A methionine on one of the target's helices, just beyond a pair of prolines, offers a flexible, oily side chain for a binder to close around. The target is a thioredoxin fold domain-containing protein from Verrucomicrobiota, and the binder is a helical minibinder of 89 residues. All structures and binding outcomes here are computed, not measured.

Target: MKAVTYFAAFALSATALVSHAFAEPLQGWSGDLDKALAQAKAEHKAVLVEFTGSDWCPPCKMMRAEVFSKAEFVAAASKNYILVEIDMPKGDKQLAKKNQPTVEKYKVDGFPTVLLLDASGREFSRFYASKYPKTEDFLKHLADELDKKDLD

Starting binder: SVFEVLNRYLQALADGEDAEEVKDEVLRFHARHGDEFSEEEAELVDEAYELALAVIAAGGGEEARRELVAAQRVWLEREEALRERRRRQ

This is the structural model for those sequences.
Amino acid sequence: MKAVTYFAAFALSATALVSHAFAEPLQGWSGDLDKALAQAKAEHKAVLVEFTGSDWCPPCKMMRAEVFSKAEFVAAASKNYILVEIDMPKGDKQLAKKNQPTVEKYKVDGFPTVLLLDASGREFSRFYASKYPKTEDFLKHLADELDKKDLD
Amino acid sequence: SVFEVLNRYLQALADGEDAEEVKDEVLRFHARHGDEFSEEEAELVDEAYELALAVIAAGGGEEARRELVAAQRVWLEREEALRERRRRQ
Repeated sequence: MKAVTYFAAFALSATALVSHAFAEPLQGWSGDLDKALAQAKAEHKAVLVEFTGSDWCPPCKMMRAEVFSKAEFVAAASKNYILVEIDMPKGDKQLAKKNQPTVEKYKVDGFPTVLLLDASGREFSRFYASKYPKTEDFLKHLADELDKKDLD
Repeated sequence: SVFEVLNRYLQALADGEDAEEVKDEVLRFHARHGDEFSEEEAELVDEAYELALAVIAAGGGEEARRELVAAQRVWLEREEALRERRRRQ
């Protein structure tokens, strides 16, 4: 009787069930770069691509929590950028395999990396996302990089 | 150093203080210098991030903060040991 009680307590100690949550899709972000490029062309926008490791990259997790998931960021950034997340999780091999060609194409060698692309997919800016941990500073940098591109 | 900034971040979280500015300092430092870390340094940096994320996930609760205090002491001992080994090399 008492041994059965401890088996039930073992099930409760699986508070790691909170970690069963897979990376939730970011609201307002696409996982499909080709569709995003087509949309950017139709809407006369650029593309922001965030390369991330949602289940193993601690600074990626912090940037997601502090910037990329915030409605304020998404609303402001979406004025001039189609937002794309390219995730390379360790716990979802199918997704990582799907995204590997994009990581290779753009030669991304560290996370979290942001690329800014024109609507044809040509890179005009690259930086580590964590360089701009405040939403306001991130948005200013996005505007500055777009202005520099337009002057060229 | 990154460990000095990380320790200040962990301490602010452990004390239940506002850690937003030091968190931003950690992230910017990592963006500037992260590719300069040795494997041992990167492991220690990652451990500190995970300690912080655990407290954040628990909503800054008192039990999580107490666990952080204990873990931070072990983390500091590991950082000191790494510095001593490097000084002797």

That methionine is Met62. With Pro58 and Pro59, it forms a nonpolar patch on the target, covered mainly by the binder's second and third helices. The target's Lys61, Glu66 and Lys134 supply charges around it. Each mutant is built on, and compared with, the best design so far, called the template.

After Arg28 to Thr and His30 to Met, the binder is predicted to hold the target more loosely than the template does. Both positions lie on its second helix, where Arg28 rests against the target's Pro133 and His30 against Pro59. The mutant has no reliable pose. Threonine's shorter reach and lower helix propensity may hurt, but the two mutations cannot be judged separately.

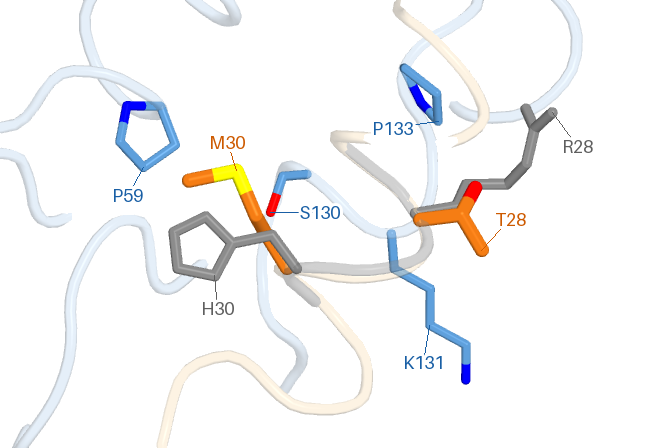
Arg28 to Thr and His30 to Met, overlaid on the template's pose near Pro59 and Pro133, with old side chains gray, new ones orange and target residues blue. Throughout, dashed lines are the polar contacts of just the one model drawn; the text follows the consensus of the predictions, so the two can differ.

Introduced together, Lys23 to His and Ala31 to Arg give a predicted affinity that is severely compromised. In the template, Lys23 forms a salt bridge with the target's Glu66, while Ala31, further along the second helix, fits against Ser130 and Lys131. The mutant's placement is uncertain. Histidine is short and mostly neutral, so it probably gives up the bridge, and arginine may bring unwelcome bulk and positive charge beside Lys131.

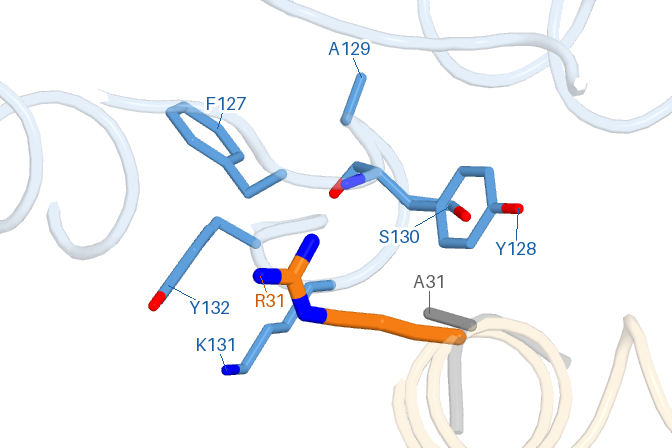
Ala31 to Arg, overlaid on the template's pose beside the target's Tyr128, Ser130 and Lys131.

For Tyr49 to Gly with Leu53 to Asp, the predicted binding is greatly weakened. These third-helix residues cover the nonpolar patch, Tyr49 touching the target's Pro58, Pro59 and Met62, and Leu53 touching Pro58, Lys61 and Met62. No convincing complex emerges. Glycine removes a side chain and aspartate puts a charge against an oily surface, so either could undo the packing.

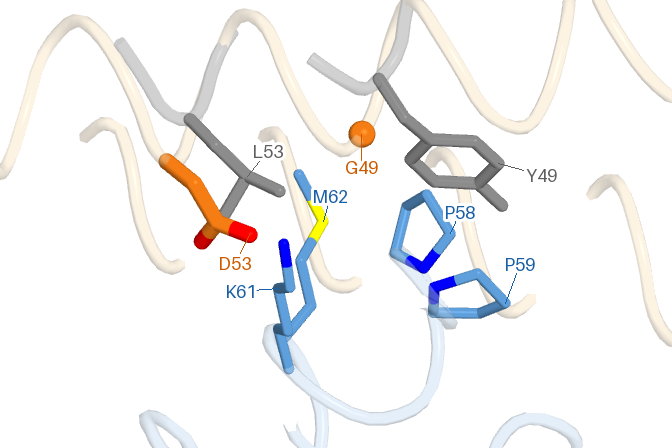
Tyr49 to Gly and Leu53 to Asp, overlaid on the template's pose at Pro58, Pro59, Lys61 and Met62.

With Tyr49 to Met and Arg78 to Lys, binding rises sharply, according to the model. Met49 keeps the contacts with the target's Pro58 and Pro59, though both it and the binder's Tyr9 now miss Met62. The second helix gains instead: Val26 meets the target's Met62, Leu27 reaches Met63, and His30 hydrogen-bonds to the backbone of Phe111. A slim, flexible methionine may let the helices settle where a rigid ring does not. Position 78, on the fourth helix, makes no lasting target contact with either side chain, so Met49 is the likelier cause, although it is not tested alone. This mutant becomes the template.

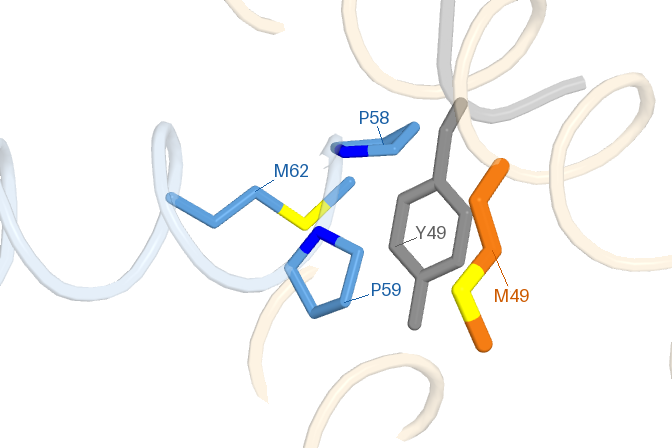
Tyr49 to Met beside the target's Pro58, Pro59 and Met62.

In terms of binding, Asp35 to Ile with Glu50 to Thr is expected to make the binder far inferior to the template. Asp35, on the second helix, lies against the target's Tyr128 and hydrogen-bonds to it, despite the like charge of Asp109 nearby. Glu50, on the third, touches Pro58 and forms a salt bridge with Lys61. The mutant finds no dependable pose. Isoleucine cannot make that hydrogen bond, nor threonine that bridge, and these losses may outweigh any relief from repulsion.

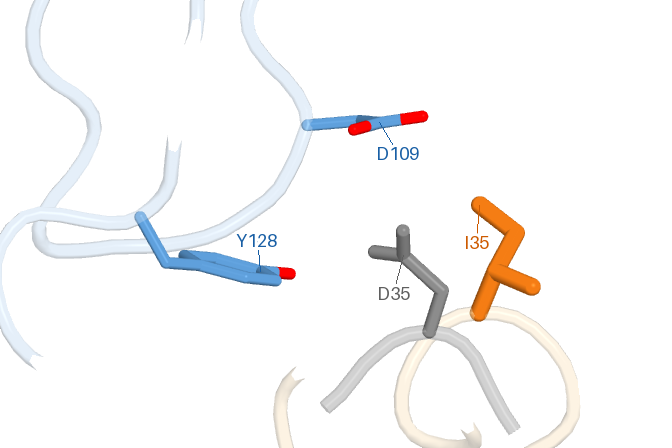
Asp35 to Ile, overlaid on the template's pose near the target's Asp109 and Tyr128.

The modeled complex suggests that Asp46 to Leu with Met49 to Tyr loosens binding greatly. On the third helix, Leu46 sits against the target's Pro58, which Asp46 only grazes, and Tyr49 regains Met62. But the binder shifts. Its Glu21 picks up a salt bridge with Lys134, while Val26 leaves Met62, and Leu27 loses both Met63 and a backbone hydrogen bond to Ser130. Extra contact at the mutated positions need not mean a better fit overall.

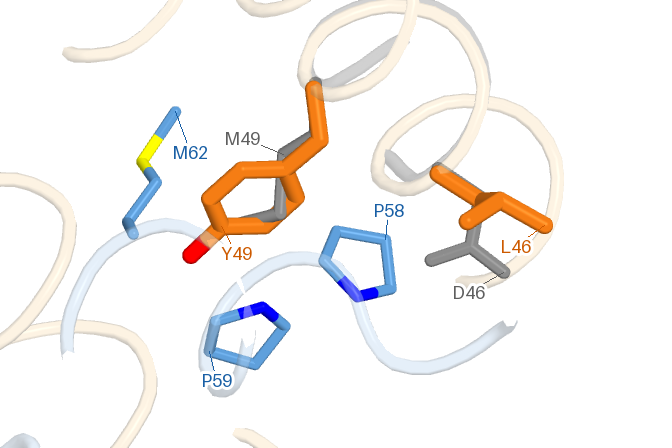
Met49 to Tyr and Asp46 to Leu near Pro58, Pro59 and Met62, with the template overlaid on the new pose.

After Glu20 to Ser, the binder is predicted to grip the target more tightly than the template does. Glu20, on the second helix, sits close to the target's Glu66, whereas the small, neutral serine makes no persistent contact. Removing that repulsion is the likely benefit of this single mutation. The binder's Glu21 also gains a salt bridge with Lys134 and Met49 reaches Met62, while Val26 and Leu27 give up the same contacts as in the previous mutant. Those losses alone therefore seem insufficient to explain that mutant's decline. Ser20 joins the template.

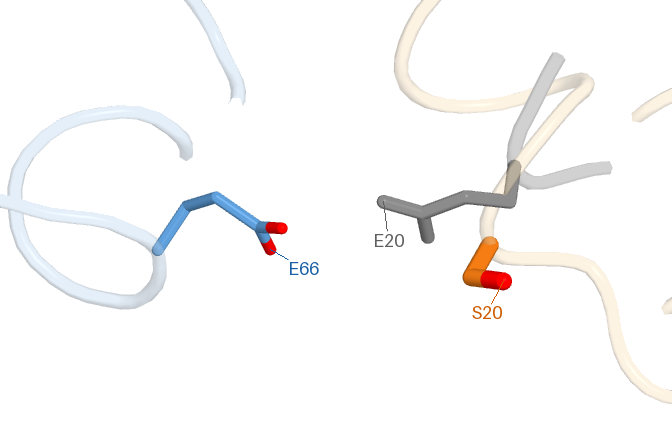
Glu20 to Ser beside the target's Glu66.

Glu21 to Trp and Arg28 to Trp together give a computed affinity that is badly compromised. They replace the second helix's salt bridge to the target's Lys134 and its arginine contact with Pro133, and the resulting pose is unreliable. Tryptophan can stack well on proline, but these large rings may fit poorly at a charged edge of the site.

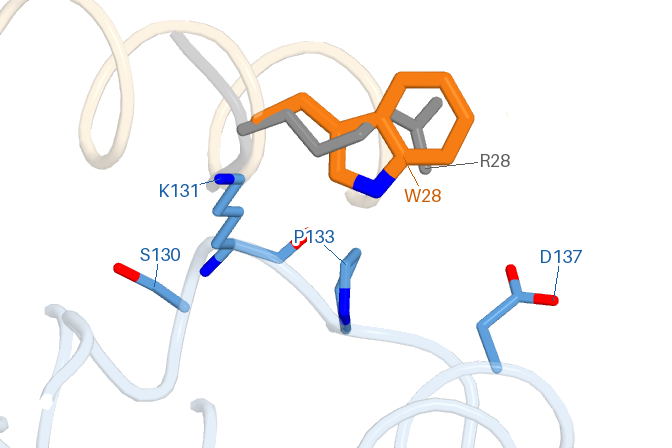
Arg28 to Trp near the target's Lys131, Pro133 and Asp137.

For Met49 to Tyr with Ile56 to Val, the prediction is much weaker binding. Tyr49 touches the target's Pro58, Pro59 and Met62, just as Met49 does. Further along the third helix, Val56 brushes Glu66, where Ile56 has no stable contact, and the binder's Glu50 slips off Pro58. These small changes hardly explain so large a drop, but both mutants that restore tyrosine fare poorly, which points to a preference for methionine.

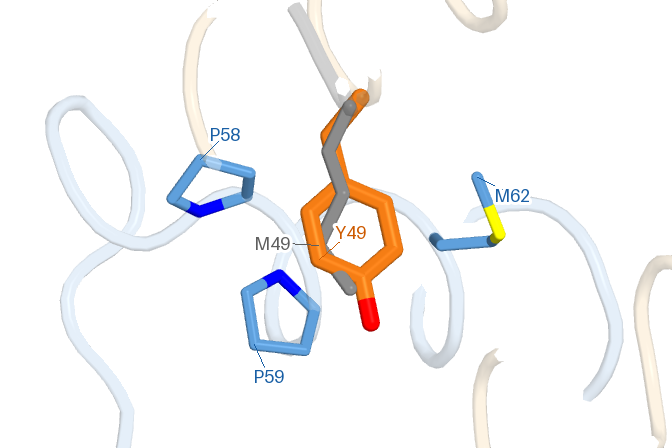
Met49 to Tyr against the target's Pro58, Pro59 and Met62.

With Met49 to Phe and Leu53 to Gln, modeled binding drops steeply. Both original side chains lie on the target's Pro58 and Met62, and the mutant cannot be placed with confidence. Phenylalanine brings back a rigid ring without tyrosine's hydroxyl, while glutamine puts a polar amide over the nonpolar patch. Either may be responsible.

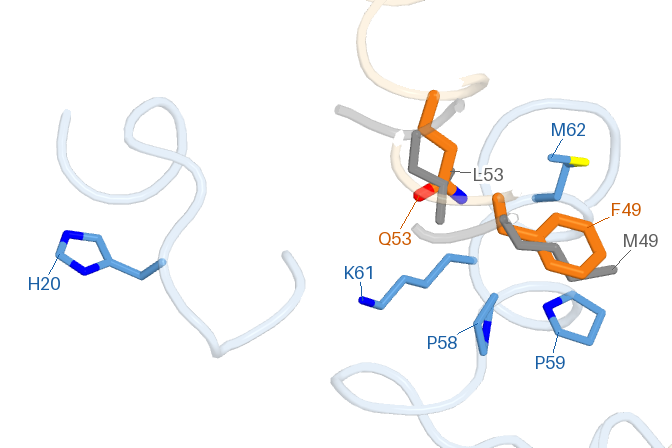
Met49 to Phe and Leu53 to Gln around the target's Pro58, Pro59, Lys61 and Met62.

Leu27 to Phe with Met49 to Ala is expected to leave the binder far inferior to the template. Leu27 is the second helix's central contact, spanning the target's Pro59, Met62, Ser130 and Pro133. No clear binding mode remains. Phenylalanine may crowd that space, while alanine is probably too short to cover the prolines as Met49 does.

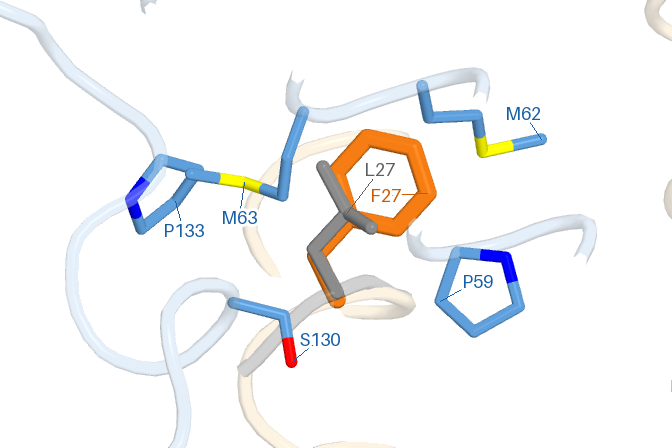
Leu27 to Phe, overlaid on the template's pose among Pro59, Met62, Met63, Ser130 and Pro133.

The model suggests that Leu27 to Tyr with Ala57 to Glu loosens binding severely. Ala57, on the third helix, has no regular contact with the target, so suspicion falls mainly on position 27. The pose is too uncertain to read, but tyrosine would have to fit a ring and a hydroxyl into leucine's place between the target's Met62 and Pro133.

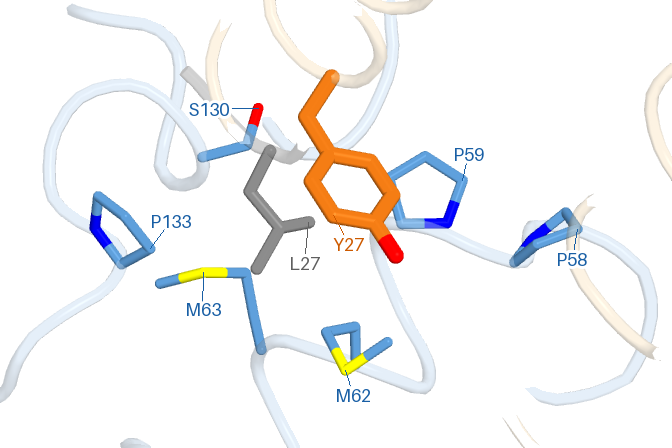
Leu27 to Tyr near the target's Pro59, Met62, Ser130 and Pro133.

After Glu21 to Tyr and Leu27 to Val, the binder is predicted to hold on far more loosely than the template does. Tyrosine cannot keep the salt bridge to the target's Lys134, and valine has less reach toward Pro59 and Met62. Again there is no trustworthy pose. Larger and smaller replacements both fare badly at position 27, suggesting that leucine's shape matters, though each comes with a second mutation.

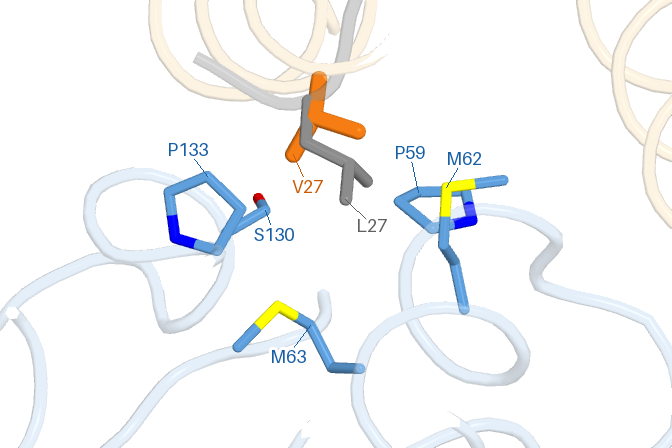
Leu27 to Val facing the target's Pro59, Met62, Ser130 and Pro133.

Introduced alone, Ala52 to Tyr gives a predicted affinity that is heavily compromised. Ala52, on the third helix, only skims the target's Met62, whereas tyrosine presses against it and hydrogen-bonds to Glu66. These apparent gains do not explain the result. The ring may strain the packing between the binder's helices or compete with Lys23 for Glu66.

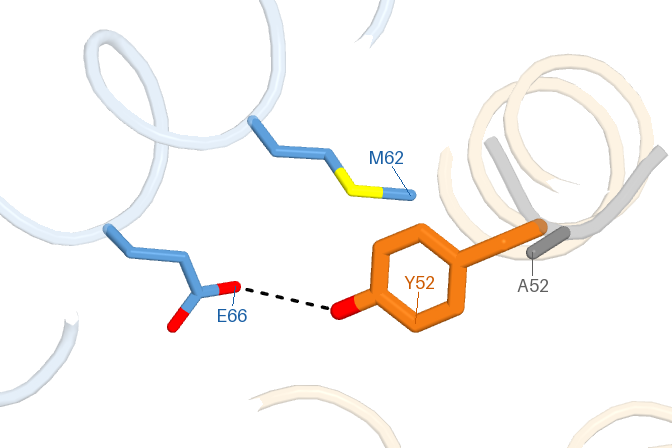
Ala52 to Tyr near the target's Met62 and Glu66, with the template overlaid on the new pose.

For Asp46 to Asn with Glu50 to Asp, computed binding is greatly weakened. Both positions still touch the target's Pro58, and Asp50 keeps the salt bridge with Lys61. The only new feature is that the binder's Arg28 comes near the like-charged Lys134, so the contacts explain little. The shorter aspartate may form a poorer bridge, and it suits a helix less well than glutamate.

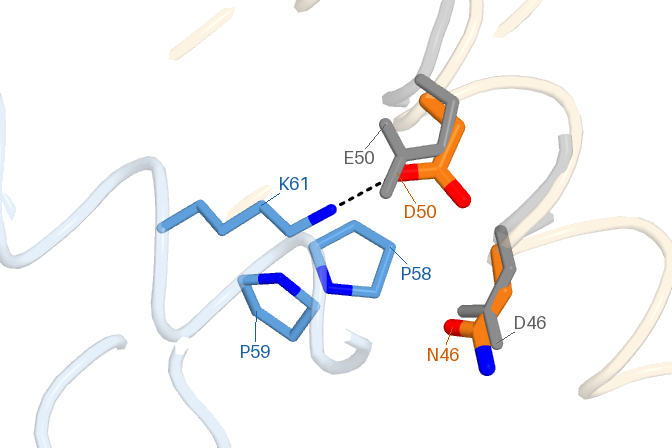
Glu50 to Asp and Asp46 to Asn beside the target's Pro58, Pro59 and Lys61.

With Asp46 to Phe and Leu53 to Tyr, binding falls sharply in the model. Both original residues border the target's Pro58, and Leu53 also lies along Lys61 and Met62. The mutant's position on the target is unresolved. Aromatic rings may be too bulky for this face of the third helix, so being hydrophobic is probably not enough.

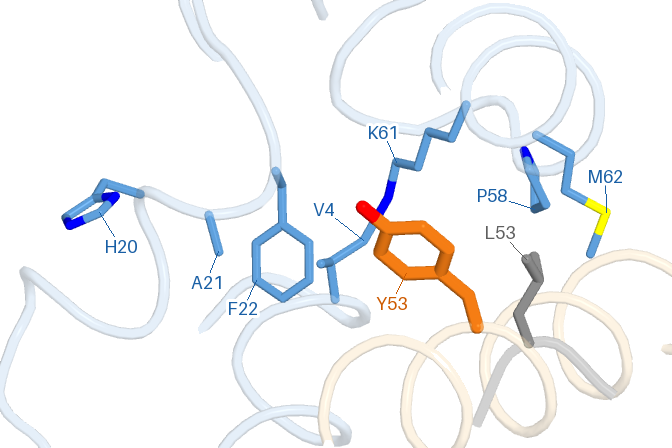
Leu53 to Tyr near the target's Pro58, Lys61 and Met62.

In terms of binding, Lys23 to Arg with Ile56 to Ser is expected to make the binder superior to the template. Arg23 keeps lysine's packing and salt bridge with the target's Glu66, and neither residue at position 56 makes sustained contact. The contacts thus show no clear cause. Arginine's guanidinium group may engage the carboxylate better, but a contribution from serine cannot be excluded. Both mutations are kept.

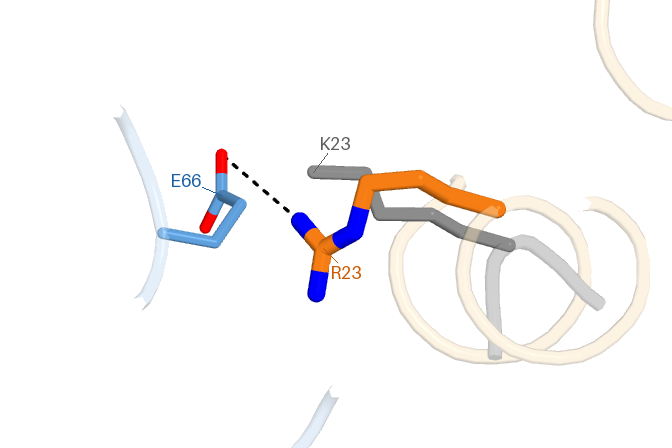
Lys23 to Arg beside the target's Glu66.

This mutant is the best design overall. It carries Glu20 to Ser, Lys23 to Arg, Tyr49 to Met, Ile56 to Ser and Arg78 to Lys, has a confidently modeled interface, and is predicted to bind far better than the starting binder.

Final binder: SVFEVLNRYLQALADGEDASEVRDEVLRFHARHGDEFSEEEAELVDEAMELALAVSAAGGGEEARRELVAAQRVWLEKEEALRERRRRQ

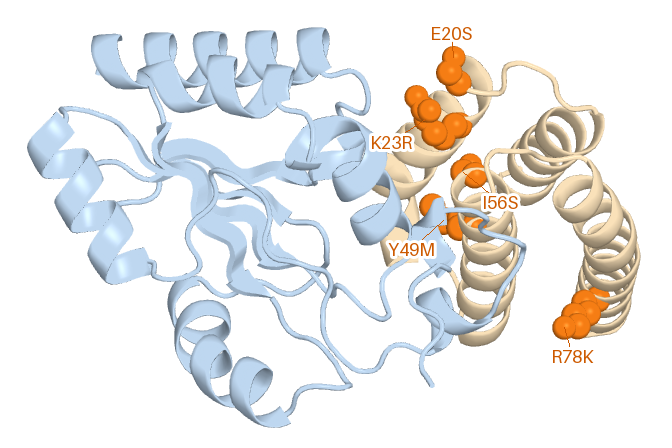
The whole final complex, with the target pale blue, the binder pale orange and side chains that differ from the start as orange spheres.

Against this target, the predictions favor medium-sized, nonaromatic hydrophobic side chains over Pro58, Pro59 and Met62: leucine at binder positions 27 and 53, and methionine at 49. In the final model, the binder's Tyr9, Arg28, His30, Ala31 and Asp46 pack around this core. At the rim, the favored design pairs Arg23 with the target's Glu66, Glu50 with Lys61, and Glu21 and Asp24 with Lys134, while Asp35 hydrogen-bonds to Tyr128.

The clearest predicted preferences, each from a single mutation, are for neutral serine over glutamate at position 20, near the target's Glu66, and for alanine over tyrosine at 52. The paired mutations argue more tentatively against aromatic, undersized or polar replacements at 27, 49 and 53, and against shortening or removing the side chains that form the salt bridges.